Biochemist: What is the target, and where does the binder sit?

Structural biologist: It is an actinomycete dihydrofolate reductase, the enzyme that makes tetrahydrofolate. The site combines helical surface with neighbouring loops. All structures and binding changes here come from prediction, with nothing measured at the bench.

Biochemist: The target sequence is: MSNTTSSAGRRAASTSPERLGMIWAEAADRIIGKNGAMPWSLPEDLAHFKRTTLGHPVIMGRKTWESFPQKFRPLPERTNIVITRDVASHAELSAAGALPVVSPEEALKVARASSGAEEIWVIGGGEIYAAFAKQANLVVMTVINATPEGDTRSPELSPGWNKSMSEPDTGWLTSANGTKYRIEAWERTA

The starting 64-residue minibinder is: MKKERIKELEKKFTAEEEEENWPMLMYLLLRLQKAARDDDEESDREFEEAERDLDEYLERIRRR

Modelled complex:
């Protein structure tokens, strides 16, 4: 039986470039966090996050790794790459199922060697988004209609970014918890 | 004490329940974690509410 993973795995013959995506949820003023934590969560956003990242490597900082409940670390069916300069913590992270690295450059090297690397997803936090902002070519964001206090912002998208998707086309969806939100995809066409 | 309670609550659902219900279970645990950061009365009430919501959710998924 021919298996597409063996033959189709030669994406080097494809004309499509590697997708380096960033995914986040932001509220007013591009707020994505406070004191190392998201000031909100929605079950719909978590379902969207899972659908988007499943099967692909994810790159995160130590605070984002620690923000997940321990039961859900590592995120299943995704290579979990954690950037931290605290090398003393690497043994603990490895034992917990992460691939610890010391730099964004090392993170990309590891991600490219991982299953599902046709898309690589940066999942936070703010310093990690900032480290990849110039290289990323895809942003998927959840826009929360709220004005929470926060100390961490998403990167501003320069003029080269174009919105390629919005759900809904106009207006807002309403979460089961009453929060209004929408999902946008932005792509860089450079 | 709240943080130890969260560890106990994490043990209440099976690997199969985790896999099928990951987004809602994660959401409920994140609510508990947020409410566990402070020790004031409002945070205590939020913790109790999130714990009750988790119990109700587990009952609901087990009836199907």
């Amino acid at each position: 039986m021919s298996n597409t993973t063996s033959s189709a795995g030669r994406r080097a013959a494809s004309t499509s470039p590697e997708r380096l995506g960033m995914i986040w949820a932001e509220a007013a003023d591009r707020i994505i966090g406070k004191n190392g934590a998201m000031p909100w969560s929605l079950p719909e956003d978590l379902a969207h996050f899972k659908r988007t990242t499943l099967g692909h490597p994810v790159i995160m900082g130590r605070k984002t790794w620690e923000s997940f409940p321990q039961k859900f670390r590592p995120l299943p069916e995704r290579t979990n790459i954690v950037i931290t300069r605290d090398v003393a913590s690497h043994a603990e992270l490895s034992a917990a199922g992460a691939l610890p690295v010391v730099s964004p450059e090392e993170a990309l090297k590891v991600a490219r060697a991982s299953s599902g690397a046709e898309e690589i997803w940066v999942i936070g936090g703010g310093e990690i988004y900032a480290a990849f902002a110039k290289q990323a070519n895809l942003v998927v964001m959840t826009v929360i209609n709220a004005t929470p206090e926060g100390d961490t912002r998403s990167p501003e998208l320069s003029p080269g970014w174009n919105k390629s998707m919005s759900e809904p086309d106009t207006g807002w969806l309403t979460s089961a918890n009453g929060t209004k939100y929408r999902i946008e995809a932005w792509e860089r066409t450079a | 004490m709240k943080k130890e309670r969260i560890k106990e609550l994490e043990k209440k659902f099976t690997a199969e329940e985790e896999e099928e219900n990951w987004p809602m279970l994660m959401y409920l645990l994140l609510r508990l974690q947020k409410a566990a950061r402070d020790d004031d009365e409002e945070s205590d009430r939020e913790f109790e509410e999130a714990e009750r919501d988790l119990d109700e959710y587990l009952e609901r998924i087990r009836r199907r």

Each step is compared with the best design so far, the reference. Is there any binding benefit from E10K with K34R?

Structural biologist: None; the pair is a large predicted liability. Binder Glu10 rests against target Lys71, and binder Lys34 hydrogen-bonds to the backbone of target Pro39. The variant cannot be placed reliably. Putting lysine beside lysine could cause repulsion, but neither mutation is isolated.

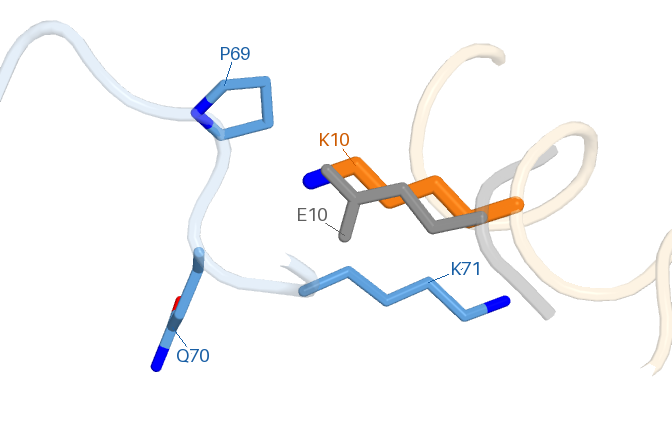
E10K near target Pro69, Gln70 and Lys71, with the old side chain gray, the new one orange and target residues blue. Here and below, any dashes link polar atoms that lie close in one sampled model; the text counts only contacts that most of the models share.

Biochemist: Should F13V go into the affinity-maturation round?

Structural biologist: Optional; predicted binding is about unchanged. Valine loses the contact that Phe13, in a binder loop, makes with target Lys71, and binder Glu18 loses its salt bridge there. Binder Leu25 gains contact with target Phe72, perhaps compensating. The reference keeps Phe13.

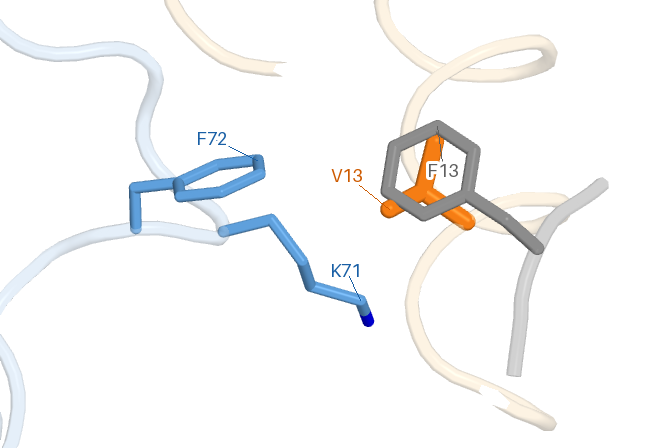
F13V beside target Lys71 and Phe72.

Biochemist: Tell me what E18D with K34E does to affinity for the target.

Structural biologist: Raises it, in the prediction, making this the reference. In the binder's second helix, Asp18 keeps the salt bridge to target Lys71 and adds contact with Phe72. Binder Glu34 gives up the Pro39 hydrogen bond and only grazes target Ala37. Binder Phe13 gains a backbone hydrogen bond to Lys71, and Leu25 meets Phe72. A snugger fit around that loop may explain it, though neither mutation can be credited alone.

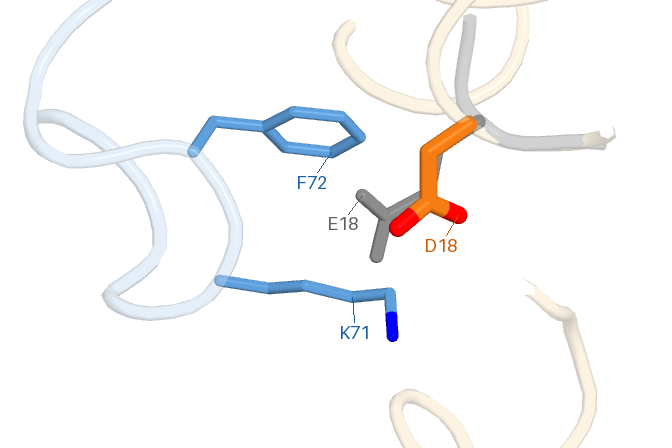
E18D beside target Lys71 and Phe72.

Biochemist: Any binding benefit from P23W?

Structural biologist: None; it is predicted to be a severe liability. Pro23, in the binder's third helix, sits against target Leu46, Ala47 and Lys50. With tryptophan there is no dependable binding arrangement, probably because so large a ring cannot fit against the target helix.

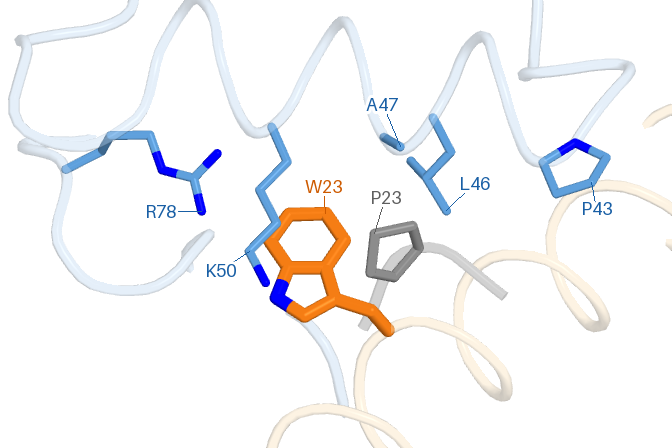
P23W with target Pro43, Leu46, Ala47, Lys50 and Arg78.

Biochemist: Should L30Y go into the maturation round?

Structural biologist: No; it seems to undermine predicted binding. Binder Leu30 touches target Pro69, while tyrosine also reaches Met38, Ser41 and Leu46. Meanwhile binder Glu10 loses contact with target Lys71. The bigger ring may shift the binder, so touching more residues need not mean fitting better.

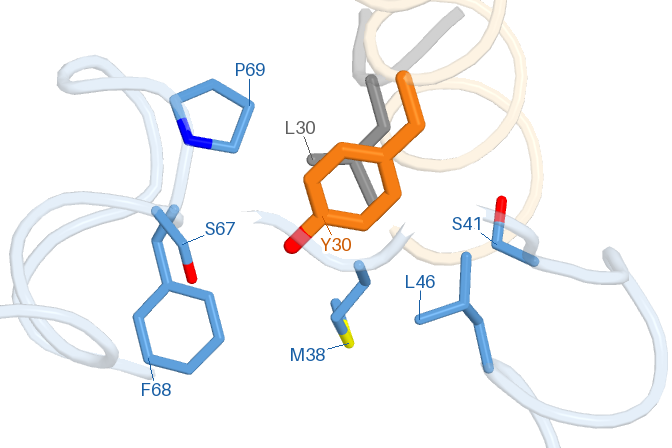
L30Y among target Met38, Ser41, Leu46, Ser67, Phe68 and Pro69.

Biochemist: What does D18N do to affinity?

Structural biologist: Leaves it essentially unchanged in the model, so Asp18 stays. Asparagine still touches target Phe72 but loses both the packing and the salt bridge with Lys71. That suggests the charge pair contributes little overall, as is common where water competes.

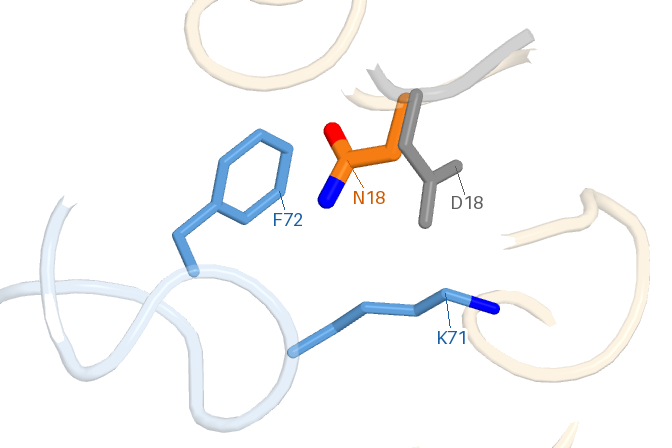
D18N beside target Lys71 and Phe72.

Biochemist: Does P23V bring any binding benefit?

Structural biologist: Yes, a predicted benefit, and it joins the reference. Valine keeps proline's contacts with target Leu46 and Ala47 and trades Lys50 for Pro43. A compact, branched hydrocarbon plausibly suits this nonpolar patch, although binder Trp22, Met24 and Met26 each lose a contact.

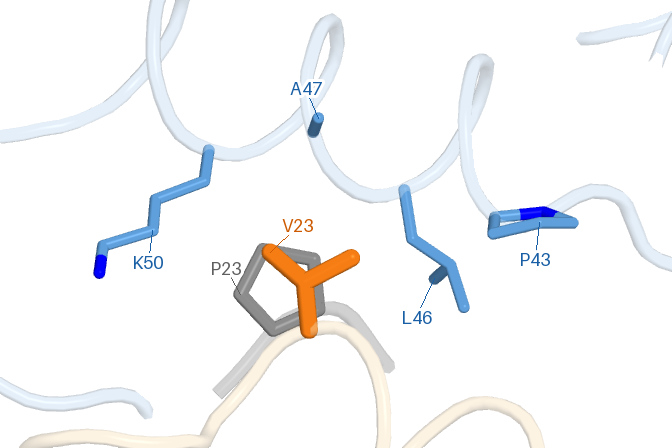
P23V against target Pro43, Leu46, Ala47 and Lys50.

Biochemist: Should T14S go into the round?

Structural biologist: No; it seems to undermine binding badly, with the prediction no longer settling on a complex. Thr14, in the binder loop, only brushes target Lys71, so contacts don't explain this. Its methyl group might help shape the loop.

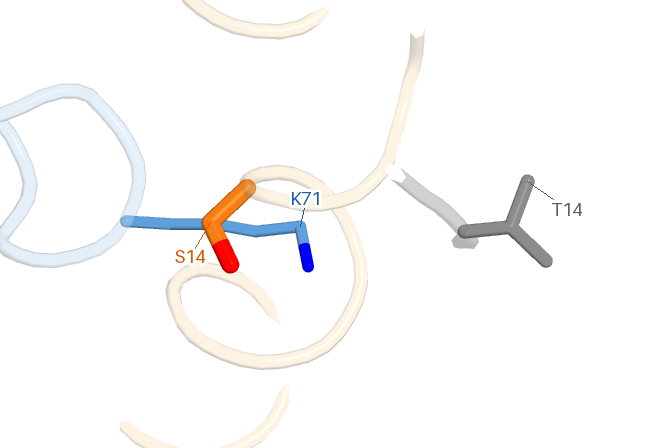
T14S near target Lys71, with the variant overlaid on the earlier design's pose.

Biochemist: Tell me what F13E does to affinity.

Structural biologist: Lowers it, as modelled. Binder Phe13 packs against target Lys71 and hydrogen-bonds to it through the backbone. Glutamate makes no lasting contact despite its complementary charge, and binder Glu10 also leaves Lys71. Since valine was tolerated earlier, this position may simply prefer a nonpolar side chain.

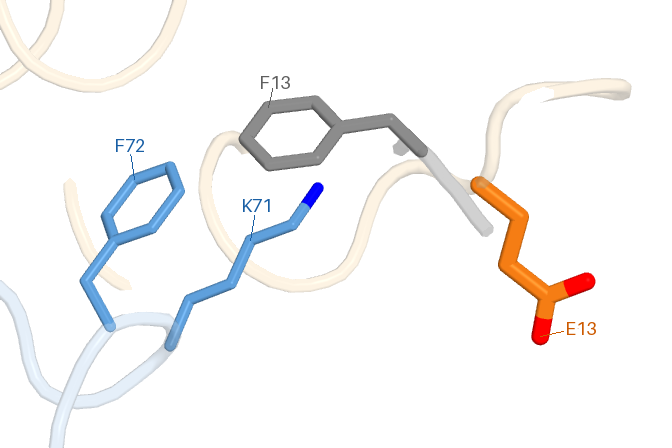
F13E beside target Lys71 and Phe72.

Biochemist: Is there a binding benefit from Q33H?

Structural biologist: None. It's a predicted liability. Binder Gln33 hydrogen-bonds to the backbone of target Ser67 and lies against Pro69, and histidine keeps neither contact. The rigid ring probably cannot put a donor where the flexible amide does.

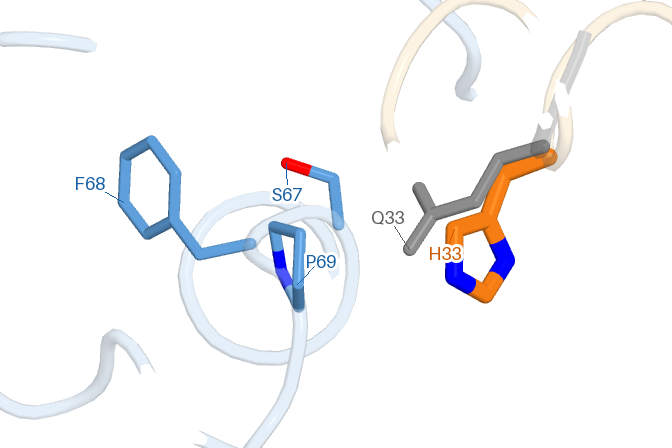
Q33H near target Ser67, Phe68 and Pro69.

Biochemist: Should D18Q go into the maturation round?

Structural biologist: Yes; it is predicted to boost binding and becomes part of the reference. Glutamine keeps packing against target Lys71 and Phe72, replacing the salt bridge with a hydrogen bond to the Lys71 backbone. Its extra methylene probably gives it the reach asparagine lacks. Binder Trp22, Met24 and Met26 also pick up target Leu75, Pro43 and Phe68, respectively.

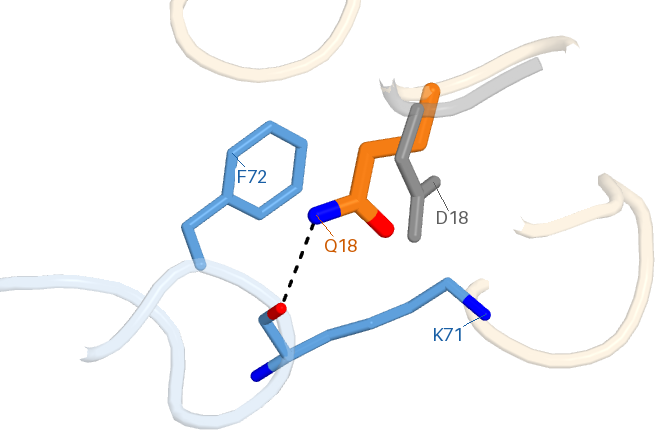
D18Q beside target Lys71 and Phe72.

Biochemist: What do F13Q and M26V together do to affinity?

Structural biologist: Lower it sharply, by prediction, leaving no trustworthy placement. In the reference, binder Phe13 covers target Lys71 and Phe72, while Met26 spans Leu46, Phe68, Pro69 and Phe72. Glutamine is polar and valine is short, so both could strip away nonpolar packing; their shares cannot be separated.

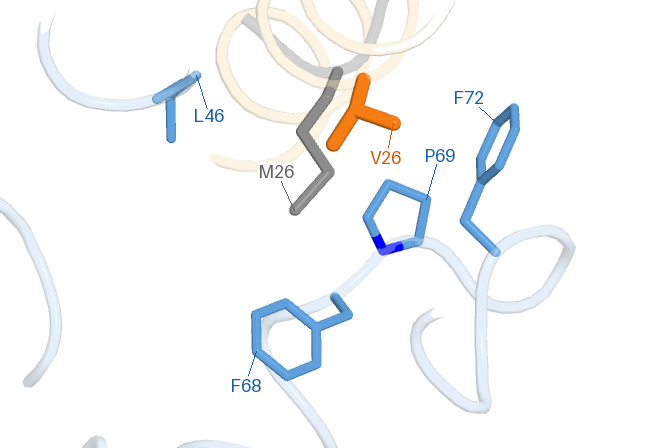
M26V among target Leu46, Phe68, Pro69 and Phe72.

Biochemist: Any binding benefit from R37H?

Structural biologist: No benefit and no harm predicted, so Arg37 stays. This binder arginine hydrogen-bonds to the backbone of the target's Lys34 and touches its Ala37. Histidine holds neither, suggesting that this edge of the interface contributes little.

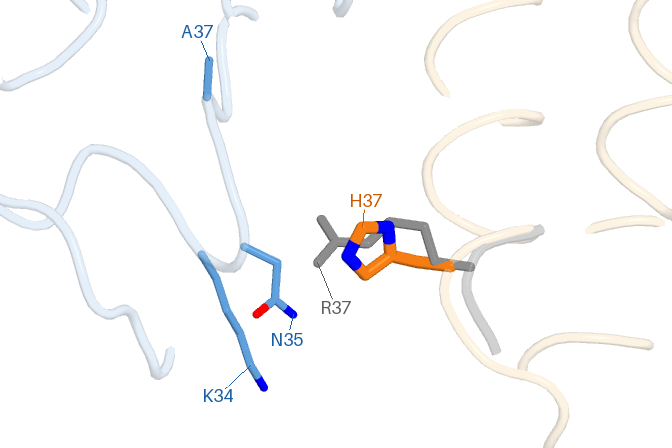
R37H near target Lys34, Asn35 and Ala37.

Biochemist: Should W22M go into the round?

Structural biologist: No; it seems to weaken modelled binding. Binder Trp22 lies against target Lys50, Phe72, Leu75 and Pro76. Methionine misses Leu75, and binder Val23 loses target Pro43. A slender chain presumably fills this space less well than the broad indole.

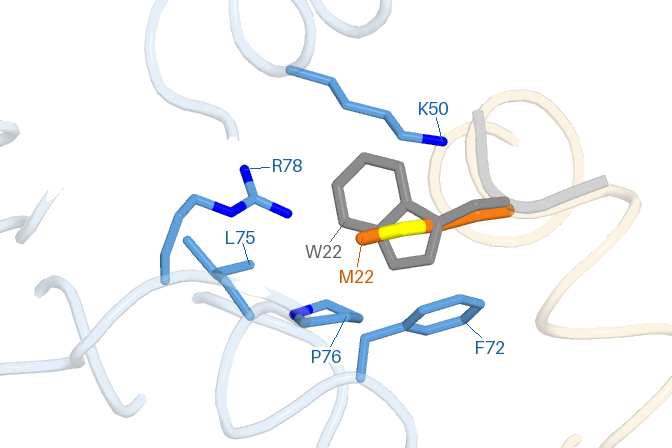
W22M among target Lys50, Phe72, Leu75, Pro76 and Arg78.

Biochemist: Tell me what L25Y does to affinity.

Structural biologist: Lowers predicted affinity considerably. Binder Leu25 touches target Phe72; tyrosine keeps that and adds packing and a hydrogen bond with Lys71. Binder Glu10 even gains a salt bridge to Lys71. However, Glu10 and Phe13 both lose their backbone hydrogen bonds to that lysine, and Phe13 loses its packing there. Tyrosine appears to displace a better arrangement.

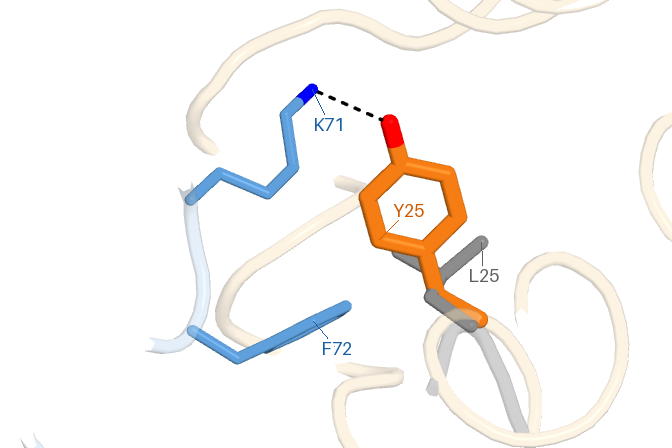
L25Y beside target Lys71 and Phe72.

Biochemist: Is there any binding benefit from E34Y?

Structural biologist: Neither benefit nor harm is predicted, and Glu34 stays. In the reference, this binder glutamate touches target Pro39, and tyrosine extends that to Ala37 and Met38. But binder Tyr27 loses its hydrogen bond to target Asn177, and Leu30 loses Pro69, so gains and losses may cancel.

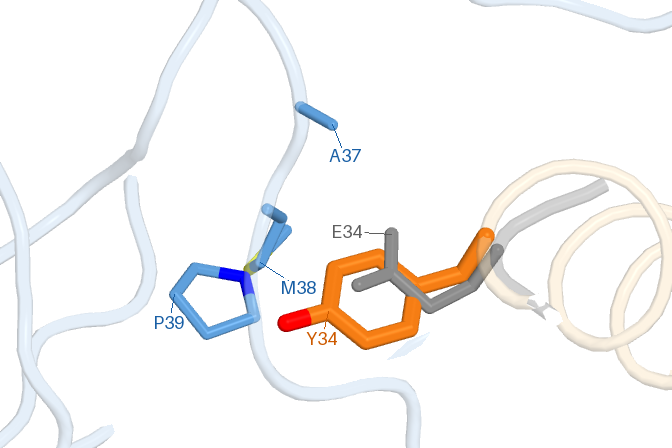
E34Y beside target Ala37, Met38 and Pro39.

Biochemist: Which design comes out best overall?

Structural biologist: The one carrying E18Q, P23V and K34E relative to the start. Its predicted binding is far better, with a confidently modelled interface.

Its sequence is: MKKERIKELEKKFTAEEQEENWVMLMYLLLRLQEAARDDDEESDREFEEAERDLDEYLERIRRR

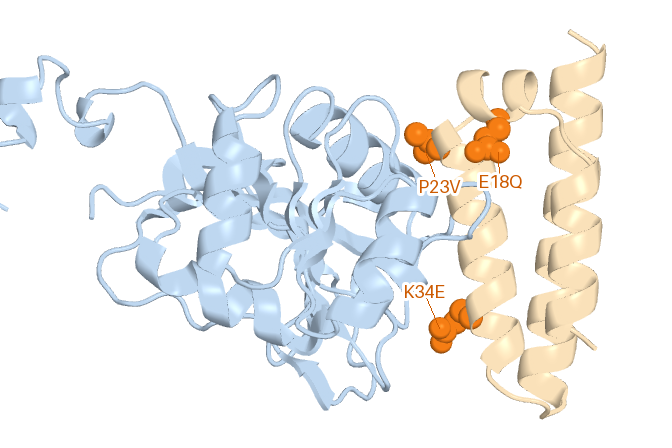
The final complex, with the target pale blue, the binder pale orange and side chains differing from the start as orange spheres.

Biochemist: What does this target want from a binder?

Structural biologist: The predictions favor a closely fitted nonpolar face on the binder's third helix: a broad aromatic at 22 against target Phe72 and Leu75, compact valine at 23 against Pro43, Leu46 and Ala47, and leucines at 25 and 30. Met26, Tyr27 and Leu29 complete that face, though none is varied alone.

They also favor glutamines at binder 18 and 33, reaching the target backbone at Lys71 and Ser67. Binder Glu10 and Phe13 hold Lys71 through their own backbones, and neighbouring Thr14 is best kept. Binder positions 34 and 37 look more forgiving.

The predictions argue against large rings at binder 23, 25 and 30, a slimmer side chain at 22, histidine at 33 and an acid at 13. Around target Lys71, they favor preserving packing and backbone hydrogen bonds over adding charge pairs.